Q: The target is GLRX1 from Hepatospora eriocheir: MTDNKEKLEINNESIKDTLVYYKEKLFTKSNKCNTEYYDMIKLKYKDIPTTFIVSKEGCPYCTKTFIIMNSNGIKYKIYDKIKDKEFSDYVKNVTSHHTFPKIFLNKTFIGGHSELTNININDFIK

The starting antibody Fv, numbered sequentially along each chain, is: VH: EVKLQESGPSLVKPSQTLSLTCSVTGDPETVHNWSWIRQFPGNRLEYMGFVVYNGNTLYNPSLKSRISITRDTSKNQYYLDLNSVTTEDTAVYYCANFNFDYWGQGTTVTVSS VL: DIELTQSPATLSVTPGNSVSISCRASQSLNSKNLRLQLFWYQQKSHESPRLLIKYGSILESGIPSRFSGSGSGTDFTLSINSVETEDLAVYFCQQGRDLPFTFGGGTKLEIK

Predicted starting complex, target first:
Amino acid sequence: MTDNKEKLEINNESIKDTLVYYKEKLFTKSNKCNTEYYDMIKLKYKDIPTTFIVSKEGCPYCTKTFIIMNSNGIKYKIYDKIKDKEFSDYVKNVTSHHTFPKIFLNKTFIGGHSELTNININDFIK
Amino acid sequence: EVKLQESGPSLVKPSQTLSLTCSVTGDPETVHNWSWIRQFPGNRLEYMGFVVYNGNTLYNPSLKSRISITRDTSKNQYYLDLNSVTTEDTAVYYCANFNFDYWGQGTTVTVSS
Amino acid sequence: DIELTQSPATLSVTPGNSVSISCRASQSLNSKNLRLQLFWYQQKSHESPRLLIKYGSILESGIPSRFSGSGSGTDFTLSINSVETEDLAVYFCQQGRDLPFTFGGGTKLEIK
Repeated sequence: MTDNKEKLEINNESIKDTLVYYKEKLFTKSNKCNTEYYDMIKLKYKDIPTTFIVSKEGCPYCTKTFIIMNSNGIKYKIYDKIKDKEFSDYVKNVTSHHTFPKIFLNKTFIGGHSELTNININDFIK
Repeated sequence: EVKLQESGPSLVKPSQTLSLTCSVTGDPETVHNWSWIRQFPGNRLEYMGFVVYNGNTLYNPSLKSRISITRDTSKNQYYLDLNSVTTEDTAVYYCANFNFDYWGQGTTVTVSS
Repeated sequence: DIELTQSPATLSVTPGNSVSISCRASQSLNSKNLRLQLFWYQQKSHESPRLLIKYGSILESGIPSRFSGSGSGTDFTLSINSVETEDLAVYFCQQGRDLPFTFGGGTKLEIK
């Protein structure tokens, strides 16, 4: 009798499995599924921008990510592992991505730095 | 509107450390990286390095262990230290953002005995 | 390091005529995950550099349309159509593909 709650939990697991598959094989094809992660985060955090990075201090790949974003003229907000701990932990749990950075570009969860270097950035620039 | 202002000594003796401050006002939350650039007599520009708001730095290898760029985010200030200067470090020193669309007015530093 | 070679070192031009300034990179500036990292700056006497052209060909906001940029790979051009007296300046190209970022040696535009 709790079909709606169970369907939501099943949908979350299906989204997670889909993103893992696409991350490994068809990264650009997972854009639709990565948008669903953003929508889940937006349910709890209403004021988040569509482009943001969850980072930590002293993280070399975070710095390399900032360089790529700035070099392409992309505006983004930075959330910190420590200063924004509750948000950072929630994004980790929703995406199952445990390393830094965690990159959202125009509502799409890209993954980390290595995934960012493998996409066509122009497909995401408006 | 972002504005940048360099400050520091105009004369430094050889072998000393050159220390400059960049003060930033009007910083939007989306500008995260600050650079130092210098311009030698004869117009040649040299990129020195940058600091991210979180403290990470990348330096021009030509300056190696002589350069340090640091920050104080509570004051919106960014600092350049260049050790063991010689007369060849005489230049106009600029701070700028990463994309170089905001520049300070520059400060002239002369290294002389 | 990526070296940028500008030519000519000096131009002298009568107002109303057009000029082109060349910038040649020692390595291709094409990149898989970056927009073209070639930029042009204008520096007037006693001023800091002013960004004119970004990403090879995109005019910075507030820059007159008589300025344009073109090129790819290793060969780039800044064009000024119908030069005006306020265009007296030194012009620099800059690459942002590889650290350290590097600048061209500059081209001095003189007005006759």

A: All structures and binding effects here are model predictions, and experiments might show something different.

Q: What does light p.Arg35Asn/p.Tyr55His do to the starting design, our first reference?

A: Arg35 in CDR-L1 touches target Asn72 and Ile125, while Tyr55 in CDR-L2 hydrogen-bonds to the backbone of target Ser71 and Gly73. The calculation strongly disfavors the variant and finds no reliable pose. Shorter side chains may fail to reach this patch, though neither mutation can be blamed individually.

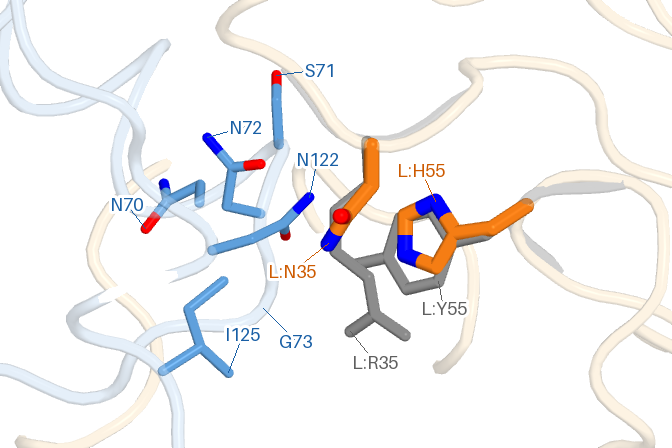
Light p.Arg35Asn/p.Tyr55His is overlaid on the reference pose near target Ser71, Asn72 and Gly73, with old side chains gray, new ones orange and target residues blue. These views use one predicted model apiece and draw its polar contacts as dashes; a bond that most other predictions lack is treated as absent in the text.

Q: And light p.Asn33Ile?

A: This CDR-L1 asparagine rests against target Thr117, and its backbone bonds to target Asn72. The variant is expected to be a stronger binder and becomes the reference. Isoleucine keeps both contacts and adds target Ile68, so extra hydrophobic packing probably helps. Heavy framework Arg71 also gains a salt bridge to target Glu57.

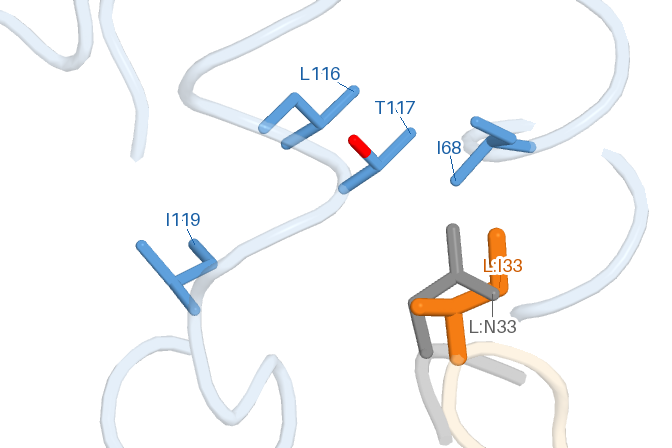
Light p.Asn33Ile is shown with target Ile68 and Thr117.

Q: What about heavy p.Glu29Asp/p.Asn33Pro/p.Leu58Tyr with light p.Asn30Gln?

A: Heavy Glu29 and Asn33 in CDR-H1 graze target Tyr76, with Asn33 also near Phe66 and Asn70. Heavy Leu58 in CDR-H2 brushes target Thr63 and Ile67, and light Asn30 has no lasting contact. The prediction is essentially unchanged, so the reference stays. Of the new residues only proline skims the target, at Asn70. These positions seem peripheral in this pose, although heavy His32 loses its contacts with target Tyr76 and Ile78 without an evident cost.

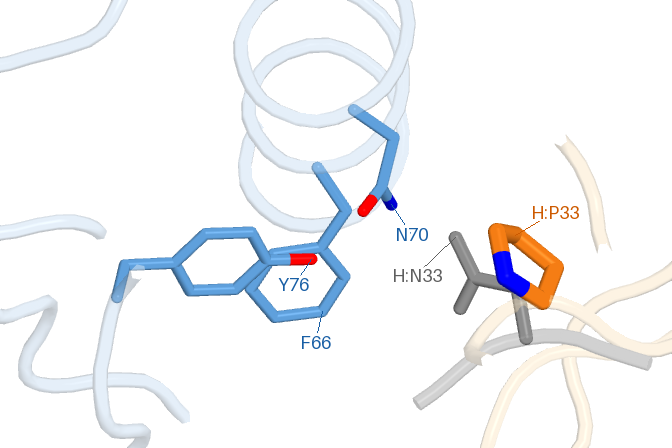
Heavy p.Asn33Pro is shown with target Phe66, Asn70 and Tyr76.

Q: How does light p.Tyr55Arg fare?

A: The tyrosine bonds to the backbone of target Ser71 and Gly73. Replacing it is disfavored by the calculation. Arginine finds no stable partner, and the salt bridge from heavy Arg71 to target Glu57 also goes. A rigid ring probably positions a hydrogen-bond donor better here than a flexible, charged chain does.

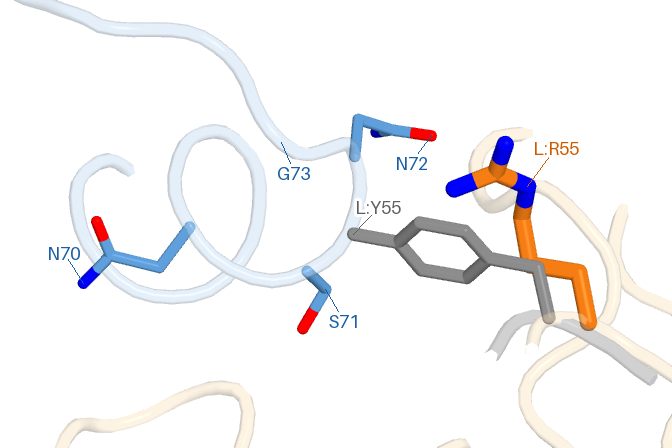
Light p.Tyr55Arg is shown with target Ser71, Asn72 and Gly73.

Q: What happens with heavy p.Phe50Asp and light p.Leu34Ile?

A: Phe50 in CDR-H2 lies against target Ile67, and Leu34 in CDR-L1 against target Ile68 and Ser71. Weaker binding is expected. Isoleucine preserves leucine's contacts and adds target Asn72, but aspartate holds nothing, and light Arg35 and Tyr55 each lose a hydrogen bond. A charge facing hydrophobic Ile67 is a plausible cause, though it is not isolated.

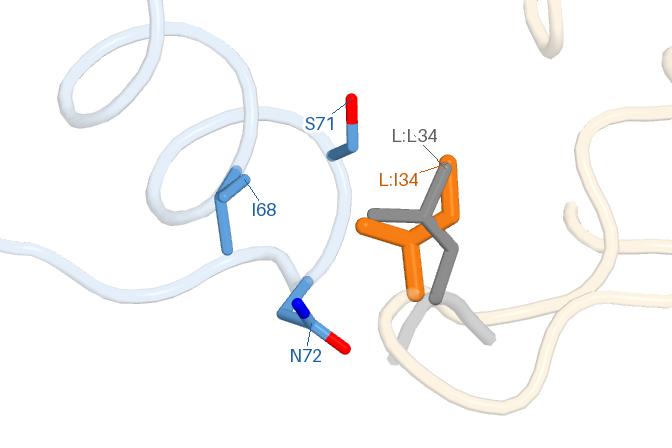
Light p.Leu34Ile is shown with target Ile68, Ser71 and Asn72.

Q: And heavy p.Phe50Leu alone?

A: This again replaces the ring touching target Ile67. The calculation is indifferent, and the reference remains. Leucine makes no persistent contact, but heavy Val52 picks up target Thr63, which may compensate.

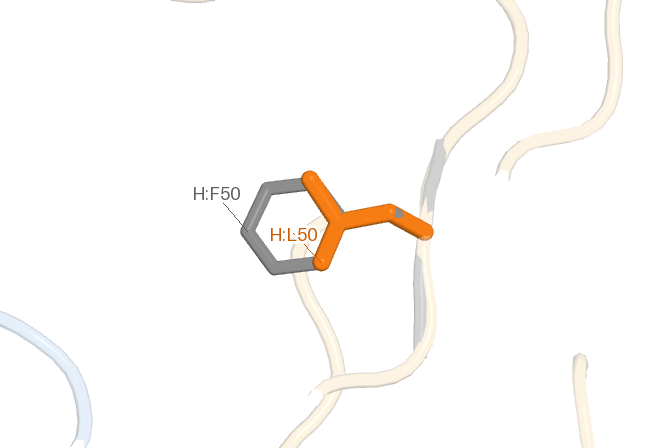
Heavy p.Phe50Leu is shown with the old binder overlaid on the new pose and no target residue close enough to draw.

Q: What comes of heavy p.Asn99Gly with light p.Tyr55Asn?

A: Asn99 in CDR-H3 bonds to the backbone of target Asn70, beside the Ser71 and Gly73 that light Tyr55 engages. This variant is expected to be a much weaker binder, and its placement is uncertain. Removing neighboring hydrogen bonds together probably unmoors the antibody from the end of this helix.

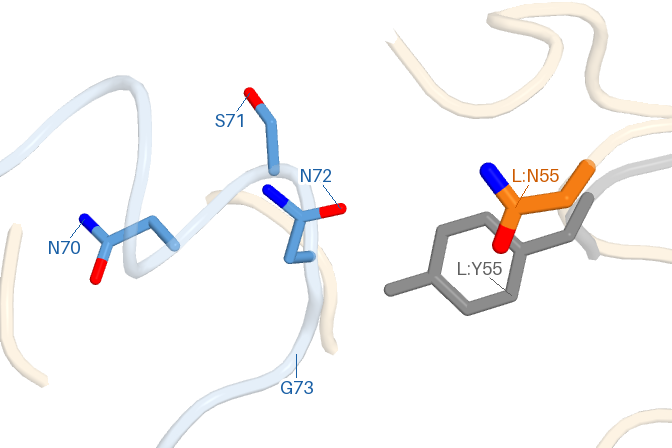
Light p.Tyr55Asn is overlaid on the reference pose near target Asn70, Ser71 and Gly73.

Q: What about heavy p.Thr30Tyr/p.Val52Ala with light p.Ile33Asn/p.Arg35Lys?

A: Heavy Thr30 in CDR-H1 has no regular partner, and heavy Val52 in CDR-H2 touches target Phe66. Light Ile33 meets target Ile68, Thr117 and Asn72, while light Arg35 bonds to Asn72. The calculation strongly favors the combination, making it the reference.

Tyr30 spreads over target Pro49, Lys75, Tyr76 and Lys77, and Ala52 contacts Thr63 and Phe66. The restored light Asn33 now faces a different patch, bonding to the backbone of target Tyr22 and Lys25 and touching Phe27, while Lys35 only grazes Asn72. Heavy Asn33, Asn54 and Asn99 gain hydrogen bonds. The benefit probably reflects a reorganized interface, and no single mutation can take the credit.

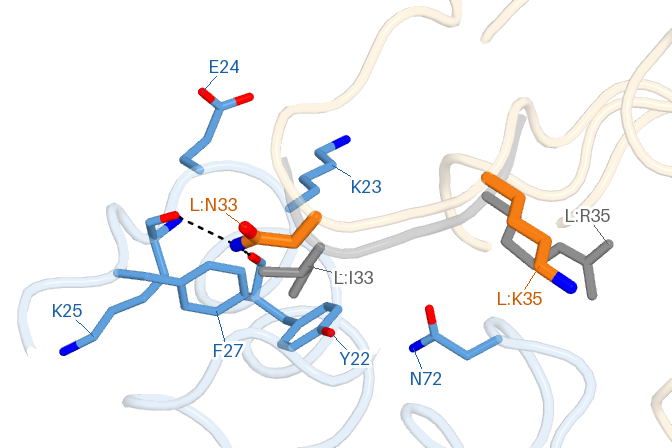
Light p.Ile33Asn/p.Arg35Lys is shown near target Tyr22, Lys25, Phe27 and Asn72, with the old binder overlaid on the new pose.

Q: How does heavy p.Asn33Val/p.Phe50Val compare?

A: Asn33 now bonds to target Tyr76, and Phe50 touches target Ile67. The pair is disfavored by the calculation. The pose shifts, with Val33 reaching target Phe66 and Val50 left without a partner. Heavy Tyr53 gains contacts, but heavy Asn99 loses a bond to target Asn70. Valine may be too small to stand in for the ring, though either mutation could be responsible.

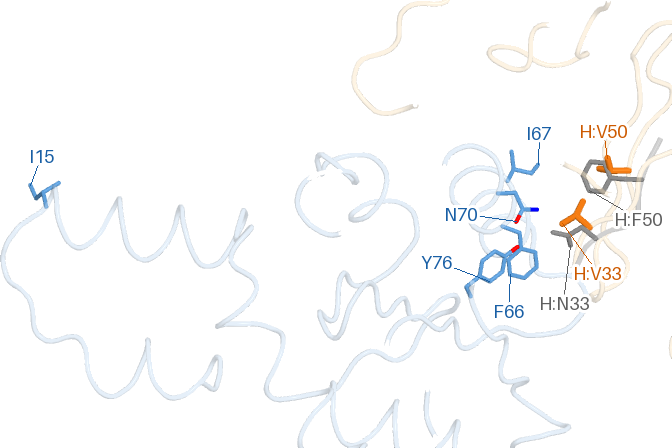
Heavy p.Asn33Val/p.Phe50Val is shown with target Phe66, Ile67 and Tyr76.

Q: And heavy p.Glu29Arg/p.Tyr59Ala with light p.Ser31Pro/p.Leu99Asp?

A: Heavy Glu29 forms a salt bridge with target Lys77, while heavy Tyr59 has no lasting contact. Light Ser31 in CDR-L1 bonds to the backbone of target Lys23, and light Leu99 in CDR-L3 touches target Leu19. Much weaker binding is expected, and no dependable pose emerges. Arginine could repel Lys77, proline cannot donate a hydrogen bond, and aspartate suits a leucine neighbor poorly, so several causes are possible.

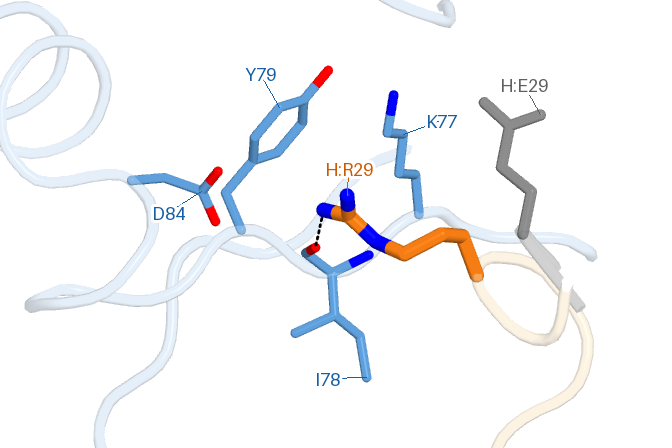
Heavy p.Glu29Arg is shown with target Lys77, Ile78, Tyr79 and Asp84.

Q: What of heavy p.Tyr53Ile/p.Asn56His with light p.Arg97Thr/p.Leu99Val?

A: In CDR-H2, Tyr53 touches target Ile78, and Asn56 bonds to target Asn11 while resting on Gly58 and Thr63. In CDR-L3, Arg97 pairs with target Glu24 despite nearby Lys23, and Leu99 touches target Leu19. The calculation disfavors this variant by a wide margin. His56 lies along target Gly58 to Pro60 and Thr63 but lacks the hydrogen bond, Ile53 hardly reaches Ile78, and both light positions disengage. The losses probably add up.

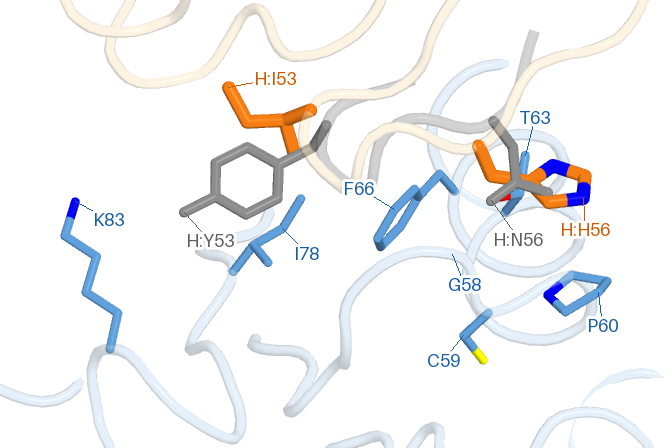
Heavy p.Tyr53Ile/p.Asn56His is shown with target Gly58, Pro60, Thr63 and Ile78.

Q: What does heavy p.Leu58Arg with light p.Leu99Ile do?

A: Heavy Leu58 touches target Ile15, and light Leu99 touches target Leu19 on the same helix. Expected binding stays about level, and the reference is kept. Arg58 only brushes target Lys64 and Ile67, and Ile99 skims Ile67. New light-chain contacts with target Ser71 and Asn72 may offset the lost packing.

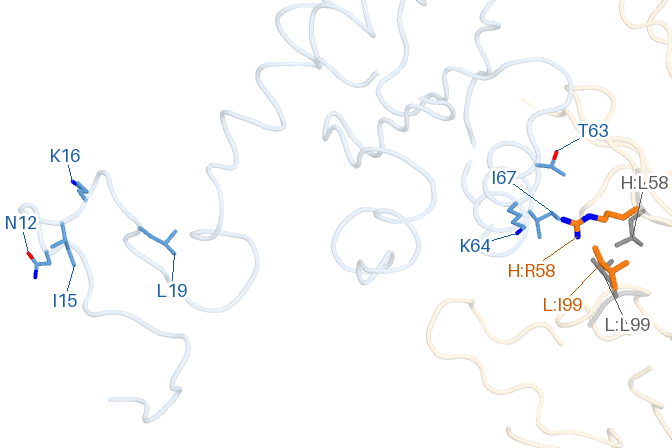
Heavy p.Leu58Arg and light p.Leu99Ile are shown with target Ile15, Leu19, Lys64 and Ile67.

Q: And heavy p.Asn33Leu with light p.Leu99Phe?

A: These replace the residues that bond to target Tyr76 and touch target Leu19, respectively. The variant is favored by the calculation and becomes the reference. Leu33 settles against target Phe66, and heavy Tyr53 gains Phe66 and a hydrogen bond to target Ser55. Phe99 merely grazes target Lys16. Better packing around Phe66 may explain the gain, but valine reached it too in a disfavored variant, so that contact alone is not enough.

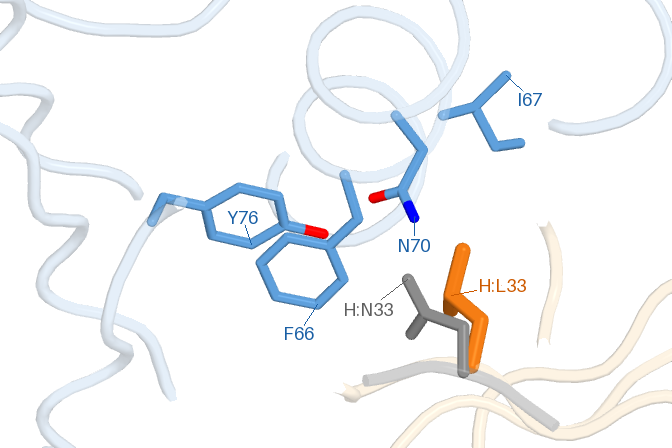
Heavy p.Asn33Leu is shown with target Phe66, Ile67, Asn70 and Tyr76.

Q: How about heavy p.Phe50Asp/p.Tyr53Trp/p.Leu58Thr/p.Phe98Trp?

A: Phe50 covers target Thr63 and Ile67. Tyr53 bonds to target Ser55 and Asp80 and touches Phe66 and Ile78. Leu58 meets target Ile15 and Lys16, and Phe98 in CDR-H3 meets Ile67 and Asn70. A far weaker binder is expected. Trp98 keeps its partners, but Asp50 and Thr58 lose theirs, and Trp53 retains only packing with Ile78 and Asp80. Losing both the tyrosine hydroxyl and hydrophobic coverage is the likely cost.

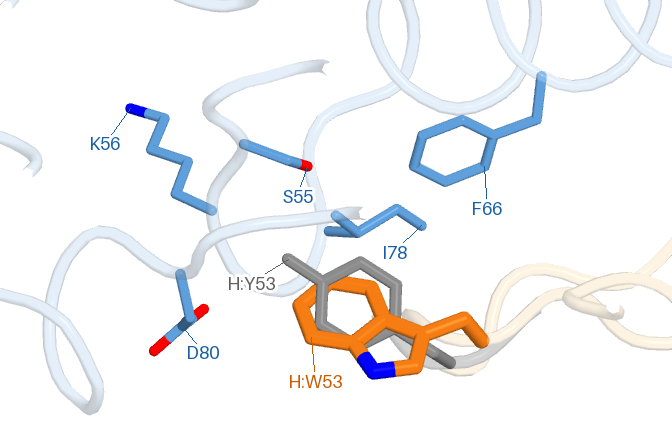
Heavy p.Tyr53Trp is shown with target Ser55, Phe66, Ile78 and Asp80.

Q: And heavy p.Phe50Met by itself?

A: The ring spans target Thr63 and Ile67 in this reference. The calculation disfavors the swap. Methionine keeps only Ile67, and although heavy Leu33 gains contacts, the heavy Glu29 bridge to target Lys77 and the heavy Tyr53 bond to target Ser55 disappear. The ring may help hold this particular pose, since leucine was tolerated in an earlier one.

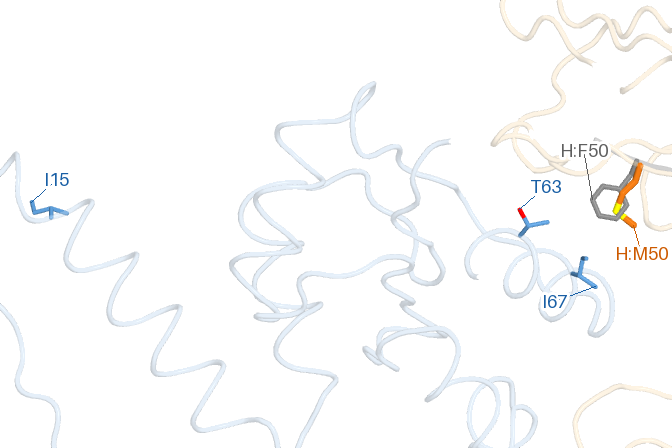
Heavy p.Phe50Met is shown with target Ile15, Thr63 and Ile67.

Q: What happens with heavy p.Leu33Asn/p.Ala52Asn?

A: Leu33 rests on target Phe66, and Ala52 lightly touches Thr63 and Phe66. The variant is expected to bind much more weakly and has no trustworthy pose. Because earlier references tolerate Asn33, suspicion falls on Asn52, which may crowd this spot with a polar group, although it is not isolated.

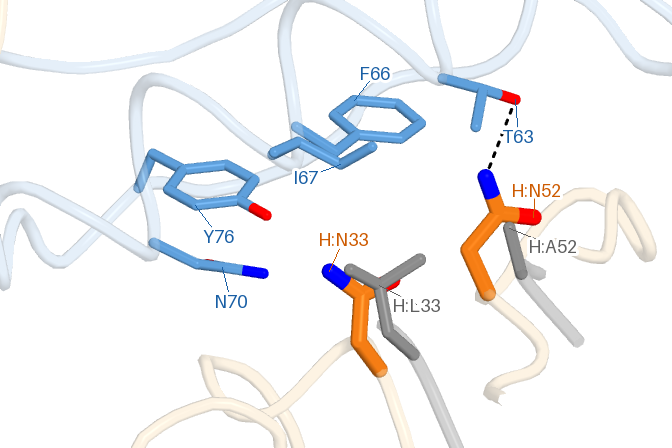
Heavy p.Leu33Asn/p.Ala52Asn is shown with target Thr63, Phe66 and Tyr76.

Q: Which design is best overall?

A: It carries heavy p.Thr30Tyr/p.Asn33Leu/p.Val52Ala and light p.Arg35Lys/p.Leu99Phe. It has a confidently modelled interface and is expected to be a much stronger binder than the start. Its sequence is: VH: EVKLQESGPSLVKPSQTLSLTCSVTGDPEYVHLWSWIRQFPGNRLEYMGFVAYNGNTLYNPSLKSRISITRDTSKNQYYLDLNSVTTEDTAVYYCANFNFDYWGQGTTVTVSS VL: DIELTQSPATLSVTPGNSVSISCRASQSLNSKNLKLQLFWYQQKSHESPRLLIKYGSILESGIPSRFSGSGSGTDFTLSINSVETEDLAVYFCQQGRDFPFTFGGGTKLEIK

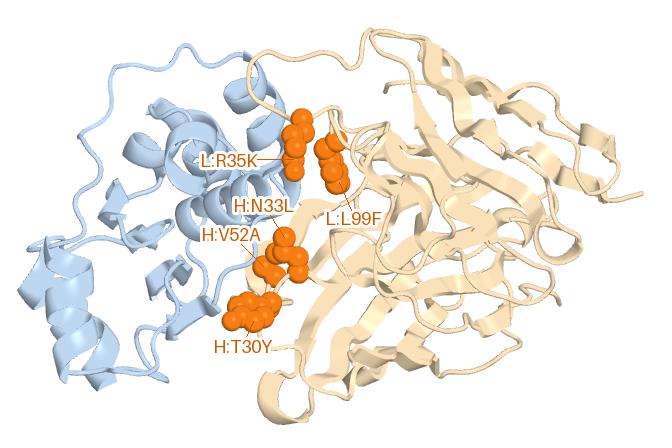
The final complex is shown with the target pale blue, the binder pale orange and side chains that differ from the start as orange spheres.

Q: What does this target want from a binder?

A: The predictions favor hydrophobic coverage of target Thr63, Phe66 and Ile67, supplied by heavy Leu33, Phe50 and Phe98, with a small nonpolar residue at heavy 52. Around that center they favor heavy Tyr30 along target Lys75 to Lys77, acidic heavy Glu29 facing Lys77, and the hydroxyl of heavy Tyr53 between target Ser55 and Asp80.

The favored design also uses hydrogen-bonding side chains, often directed at the target backbone: heavy Asn54 and Asn56 near Cys59 and Thr63, heavy Asn99 and light Tyr55 at Asn70 and Gly73, and light Asn33 at Tyr22 and Lys25.

The predictions argue against replacing light Tyr55 or putting methionine at heavy 50. Less certainly, because these mutations come in groups, they argue against aspartate at heavy 50, asparagine at heavy 52, losing heavy Tyr53, and a positive charge facing target Lys77.